# Reading the interface between a minibinder and RimM

The starting design is a 64-residue minibinder that lays its first helix across strands and loops of the ribosome maturation factor RimM. Every structure and binding outcome here is computed rather than measured.

Target sequence: MGRIGAPHGIRGWSQVWSYADPPQGLLRHRQFTAVRHGQTRTLTIADSRMQDDRLRVRFDGVEDRDAAALLTGFELSVPRAALQPPPAGSWYWHDLVGLSVVAVDGMALGRVERLIETGAHDVLVVTGERERLIPFVHPQIVKRVDLDAGRIDVDWDAEY

Starting design: MSAFEKLLLEYRMLGFIVKVERRHLRRLPEGSPEWRRRRADFRRYVAEHERARREVMRELAAAQ

Modelled complex:
């Protein structure tokens, strides 16, 4: 459907190259699967503008130029998988951000602020009384992800 | 985050995973079905941890 180009301005907007005909046909969809170098994420359009045949898009949760710059190079497609959940035992990053993180002993560790991709495992960045880095490894470390309750249960020592 | 910083993070996280898995093994009856499954996971994480350590050391040596 399209490809995300360079940031436009300072408020989180990006240039988007639409493969649709006409180009604004891309905007018939609000939610897209975005793929870059093996990373997959779901992006939702928060705002869009067509000016001088240039398509500009601000994605939900993207509010400044640095955040927009992280999106450059993603290829956009319409998710057939709007009805297709991730494989069992896996979750999309956008579903994890904002979840409460609770240790198996009941201690609240904070909320998922973001994830870091490493070579082998993703790492939850959890913000609470302090920042904690928790490997997203299921079921060894991450015991349960409860999207309905907004909670992740982890087998993690609060002192780690 | 640089590629090296991500490698260091990976190495650190694997160290903690190994600690958690070792603790779980100690709490299980040796030889039980769950113990055997957990031991297989533990050995895999130990191997991954050692591989990450070698990659870190290789990168440090290359920087000299």
């Amino acid at each position: 459907m399209g490809r995300i180009g360079a940031p436009h301005g300072i408020r989180g907007w990006s240039q988007v190259w639409s493969y649709a005909d006409p180009p604004q046909g891309l905007l018939r969809h609000r939610q897209f699967t975005a793929v870059r170098h093996g990373q997959t994420r779901t992006l939702t359009i928060a705002d869009s503008r067509m000016q001088d045949d240039r398509l500009r898009v601000r994605f939900d949760g993207v509010e400044d130029r640095d955040a927009a710059a992280l999106l450059t190079g993603f290829e956009l497609s319409v998710p057939r998988a709007a009805l297709q959940p991730p494989p069992a035992g896996s979750w999309y990053w956008h579903d994890l951000v904002g979840l409460s993180v609770v240790a198996v002993d009941g201690m609240a560790l904070g909320r998922v602020e973001r994830l870091i991709e490493t070579g082998a495992h993703d790492v939850l960045v959890v913000t609470g009384e302090r920042e904690r880095l928790i490997p997203f490894v299921h079921p060894q470390i991450v015991k349960r992800v409860d999207l309905d309750a907004g909670r992740i249960d982890v087998d993690w020592d609060a002192e780690y | 985050m640089s590629a090296f910083e991500k490698l260091l993070l990976e190495y650190r996280m694997l160290g903690f995973i190994v600690k958690v898995e070792r603790r779980h093994l100690r709490r299980l009856p040796e030889g039980s079905p769950e113990w055997r499954r957990r031991r297989a996971d533990f050995r895999r994480y130990v191997a991954e941890h050692e591989r990450a350590r070698r990659e870190v050391m290789r990168e440090l040596a290359a920087a000299q």

Along the binder's helix 1, L9 and M13 cover a hydrophobic strand surface that includes the target's I116, V123 and L133, while E10 meets the target loop at G119 and A120. Binder F16 rests against target W156 and Y160, and binder I17 and V20 against target I141. Farther along, binder R23 and H24 engage target D155. Helix 2 reaches target Q140. Throughout, residues numbered above 64 belong to the target, and the best design so far is called the incumbent.

## The contact face of helix 1

The first candidate combines F16->D and R23->E. Judged against the starting design, it is predicted to bind far more weakly, and it cannot be placed reliably on the target. Aspartate puts a charge where a ring met target W156 and Y160, and glutamate turns a salt bridge with target D155 into a likely repulsion. Either could be responsible.

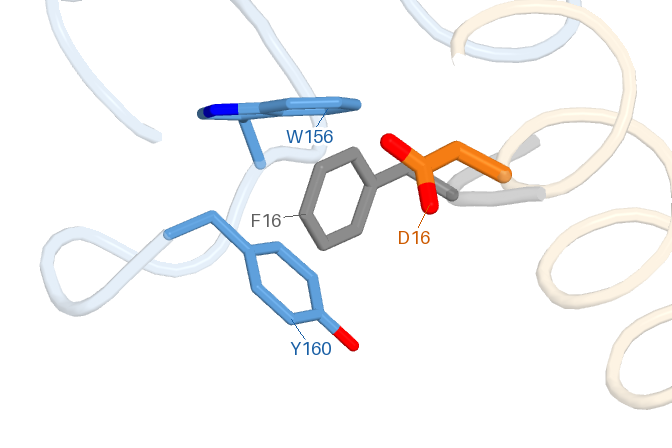
F16->D beside target W156 and Y160, with the old side chain in gray, the new one in orange and target residues in blue. In every panel, a dashed line is a polar contact in that particular model; only those that persist from model to model count as bonds in the text.

Making L9->K and H24->A in the binder is expected to lower affinity sharply, again with no dependable binding geometry. Lysine brings charge to leucine's largely nonpolar site among target I116, T118 and V123, while alanine cannot keep histidine's hydrogen bond to D155. The two costs cannot be separated.

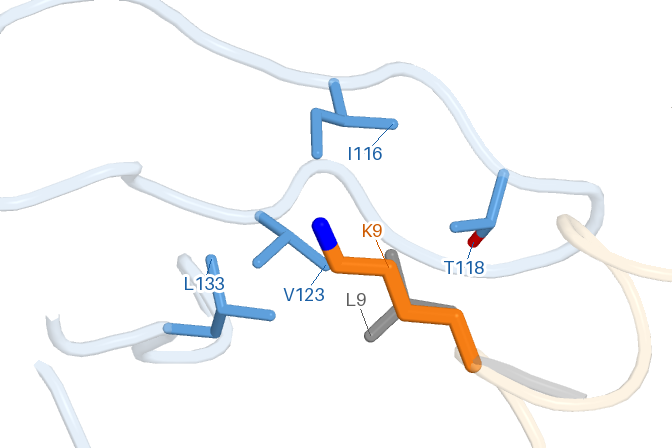
L9->K, laid onto the earlier design's pose, with target I116, T118, V123 and L133.

## The polar patch around target Q140 and D155

The next change is H24->Q, and the predicted hold on the target is tighter. Glutamine keeps the hydrogen bond to target D155 and adds one to the backbone of Q140, so its amide plausibly helps by bridging two target loops. Elsewhere, binder R38 no longer sits near the like charge of target K143, though E10 loses touch with G119 and Y45 with Q140. This candidate becomes the incumbent.

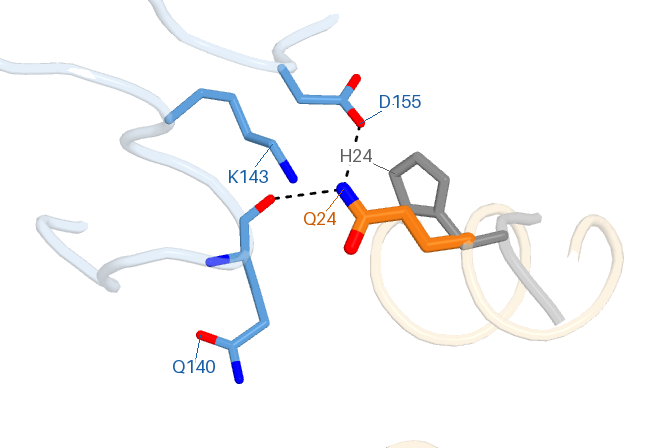
H24->Q with target Q140, K143 and D155.

Versus that incumbent, the Q24->L variant is predicted to be much the weaker binder, and its placement is uncertain. Leucine is similar in size to glutamine, but its side chain can bond to neither Q140 nor D155. This supports the reading that position 24 works through hydrogen bonds.

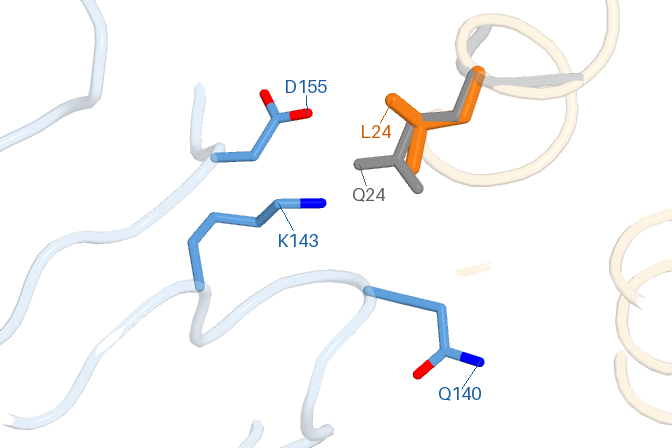
Q24->L, laid onto the earlier design's pose, with target Q140, K143 and D155.

For the E21->W variant, the computed strength of binding stays about the same. Glutamate on helix 1 lies against target Q140, and tryptophan reaches V137 as well. Binder K19 gains contact with Y160, but I17 loses V137, so the ring may mostly redistribute packing. The incumbent keeps E21.

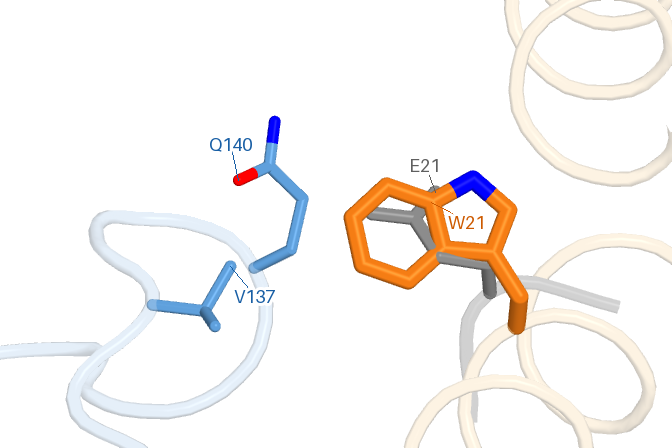
E21->W with target V137 and Q140.

## The hydrophobic strands and the aromatic pair

Judged against the incumbent, L9->I with Q24->K confers diminished predicted binding. Isoleucine only grazes the strand surface that leucine covered. Lysine keeps the bond to the Q140 backbone and forms a salt bridge with D155, but it sits near the positive target K143, and binder R23 loses its own bridge to D155. Looser packing, crowded charges or both may outweigh the loop contacts that E10 gains.

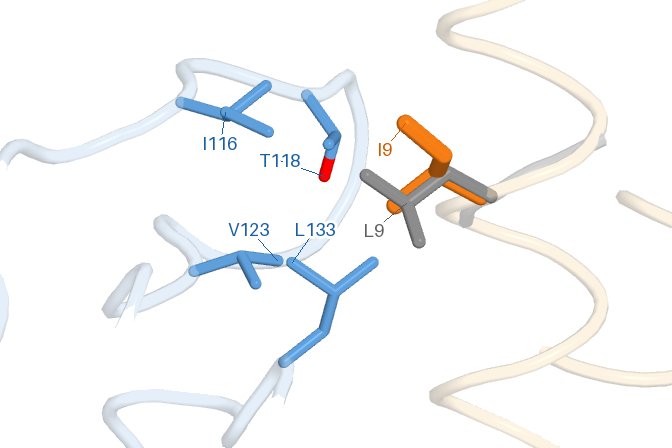
L9->I, with the old binder laid onto the new pose, beside target I116, T118, V123 and L133.

L9->Y alone is expected to lower affinity greatly. No trustworthy arrangement of the complex emerges. The long, rigid ring probably does not fit where leucine nestles against target I116, T118 and V123.

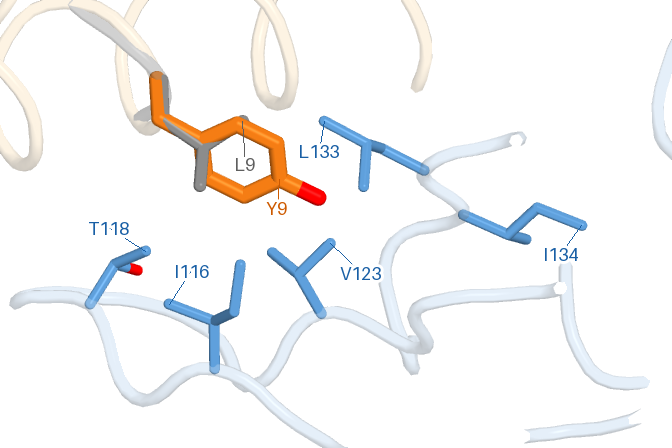
L9->Y, laid onto the earlier design's pose, with target I116, T118, V123, L133 and I134.

Next come F16->L and R38->Q together, and the modelled hold is tighter. Leucine retains phenylalanine's contacts with target W156 and Y160, so this aromatic pair does not require an aromatic partner. On helix 2, glutamine skims Q140 just as arginine did, but without the positive charge. Binder Y45 gains a hydrogen bond to H121 and contact with V137, while I17 leaves H121. Neither change can be credited alone, and both enter the incumbent.

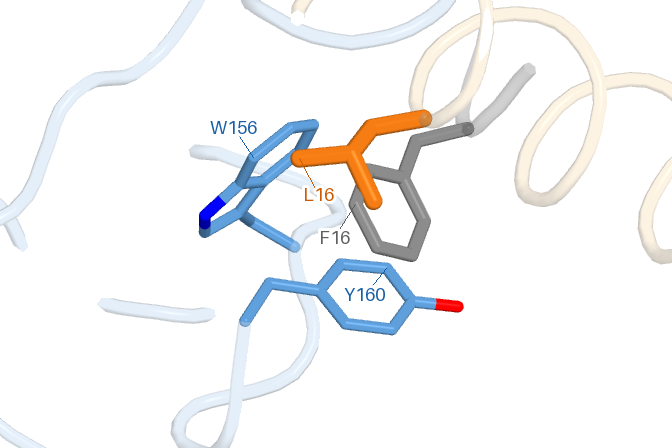
F16->L with target W156 and Y160.

Versus this incumbent, the L16->P variant is predicted to be the weaker binder. Proline still touches W156 and Y160, so the local contacts do not explain the decline. It lacks the backbone NH that a helix uses for hydrogen bonding, and some distortion would fit the neighboring I17 losing target V137.

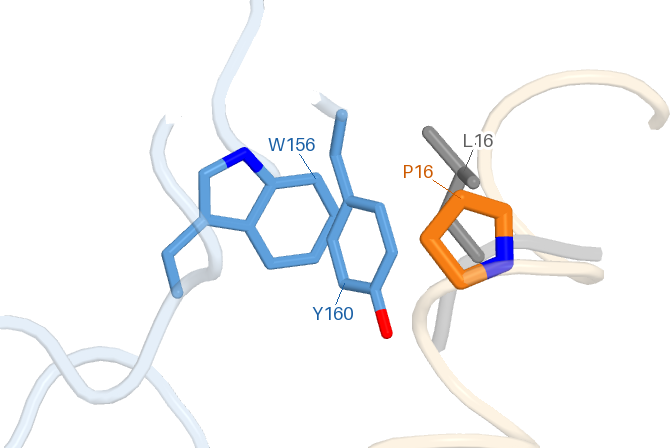
L16->P with target W156 and Y160.

## Along helix 1, between target Q140 and the strands

For the E21->A variant, the predicted strength of binding grows. Alanine still touches target Q140, and binder Q24 gains a further hydrogen bond to that residue as binder D41 gives one up. E10 now bonds to the G119 backbone and L14 meets A120, though Y45 loses its bond to H121. Tryptophan also removed the charge, without benefit, so alanine's small size or preference for helices is the likelier explanation. The change is carried forward.

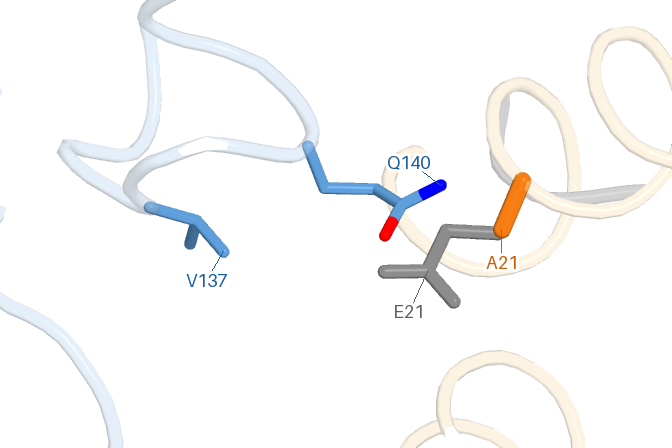
E21->A with target V137 and Q140.

Judged against the new incumbent, L9->W confers greatly diminished computed binding. Tryptophan keeps target T118 and V123 but trades I116 for L133. Binder M1 also loses I116, and E10 lets go of G119. The bulky ring seems to unsettle this end of the interface, despite new hydrogen bonds at the other.

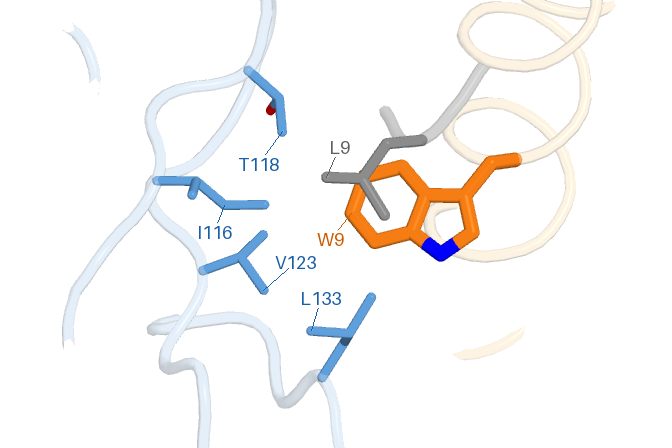
L9->W with target I116, T118, V123 and L133.

I17->W is expected to lower affinity steeply. Isoleucine sits mid-interface against target H121, P135 and V137. Tryptophan keeps these, adds I141 and hydrogen-bonds to Q140, yet binder E10 loses G119 and A120. A large side chain may collect local contacts while levering the helix away from others.

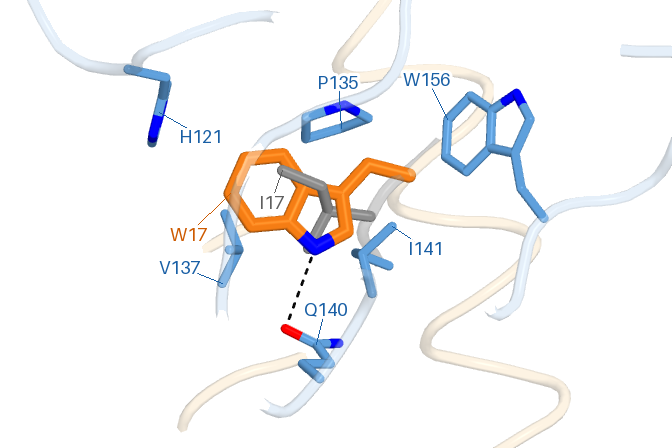
I17->W with target H121, P135, V137, Q140, I141 and W156.

With I17->F and V20->A together, the predicted hold is far looser, and no clear binding mode is found. Phenylalanine enlarges position 17, while alanine trims a side chain that met target I141 and W156. Crowding at one site and a gap at the other are both plausible.

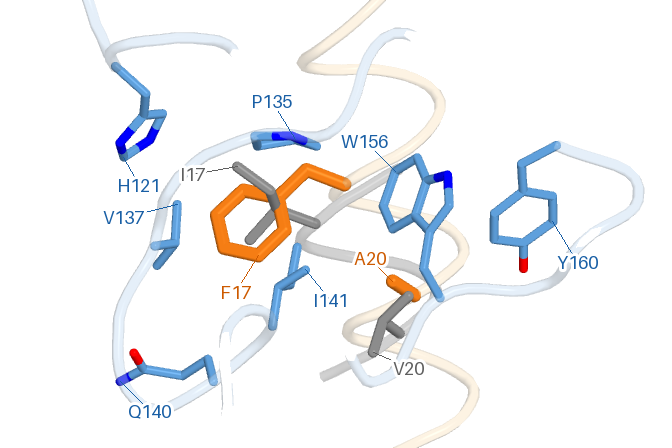
I17->F and V20->A with target H121, P135, V137, Q140, I141, W156 and Y160.

## Around the target loop from T118 to H121

Versus the incumbent, the L9->V variant is predicted to be about as good a binder. Valine touches target L133 in place of I116, T118 and V123. The site apparently accepts a smaller aliphatic group far more readily than a ring. With no clear gain, L9 stays.

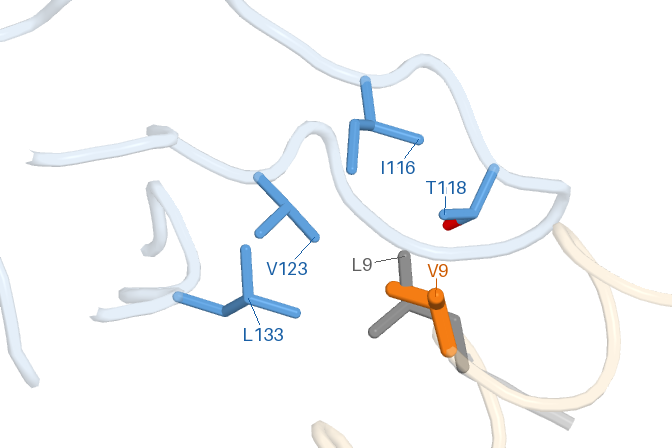
L9->V with target I116, T118, V123 and L133.

For the candidate carrying E10->Y and L16->I, the modelled strength of binding shrinks greatly. Glutamate lay along T118, G119 and A120 and bonded to the G119 backbone, whereas tyrosine touches only A120. Isoleucine still meets W156 and Y160, but the binder shifts, and L14, K19 and V20 lose contacts. Losing the loop anchor is a plausible cause, though isoleucine may contribute.

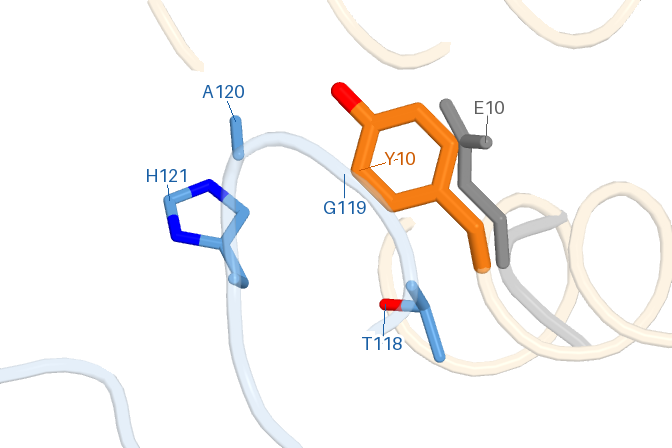
E10->Y with target T118, G119, A120 and H121.

Judged against the incumbent, E10->K confers far weaker predicted binding. The binder repositions so that lysine lies by target W156 and Y160, while M1 loses I116 and L14 loses A120. Lysine's side chain cannot accept a hydrogen bond as glutamate's can, which suggests that E10 helps keep the helix in register.

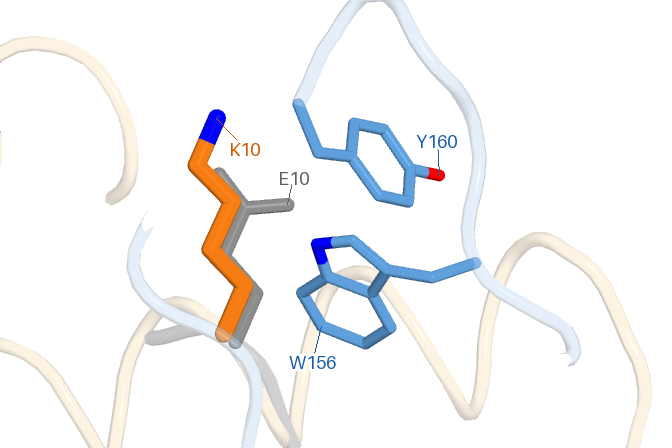
E10->K, with the old binder laid onto the new pose, beside target W156 and Y160.

## The whole interface

The best design carries F16->L, E21->A, H24->Q and R38->Q. It is predicted to bind far better than the start, with a confidently modelled interface.

Final design: MSAFEKLLLEYRMLGLIVKVARRQLRRLPEGSPEWRRQRADFRRYVAEHERARREVMRELAAAQ

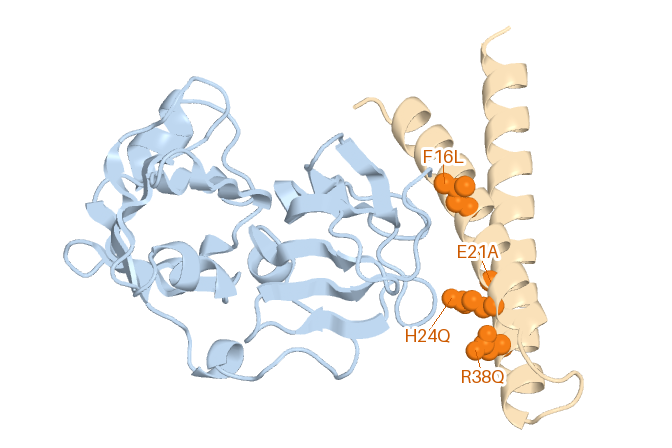
The final complex, with the target in pale blue, the binder in pale orange and side chains that differ from the start as orange spheres.

Against RimM, the predictions favor a helix with a stripe of medium-sized nonpolar side chains and a polar anchor at either end. The stripe has leucine or valine at binder position 9 and methionine at 13 over the target's strands, leucine at 16 against W156 and Y160, isoleucine at 17 by P135, and valine at 20 by I141. Methionine 13 is never varied, and valine 20 and the move to leucine 16 are tested only in paired changes. The favored anchors are glutamate at 10, for the target's G119 backbone, and glutamine at 24, between Q140 and D155, with a small alanine nearby at 21.

The predictions argue against large rings at 9 or 17, proline at 16, lysine at 10 and a nonpolar side chain at 24. Less directly, they also discourage charges in the stripe and an acid facing target D155.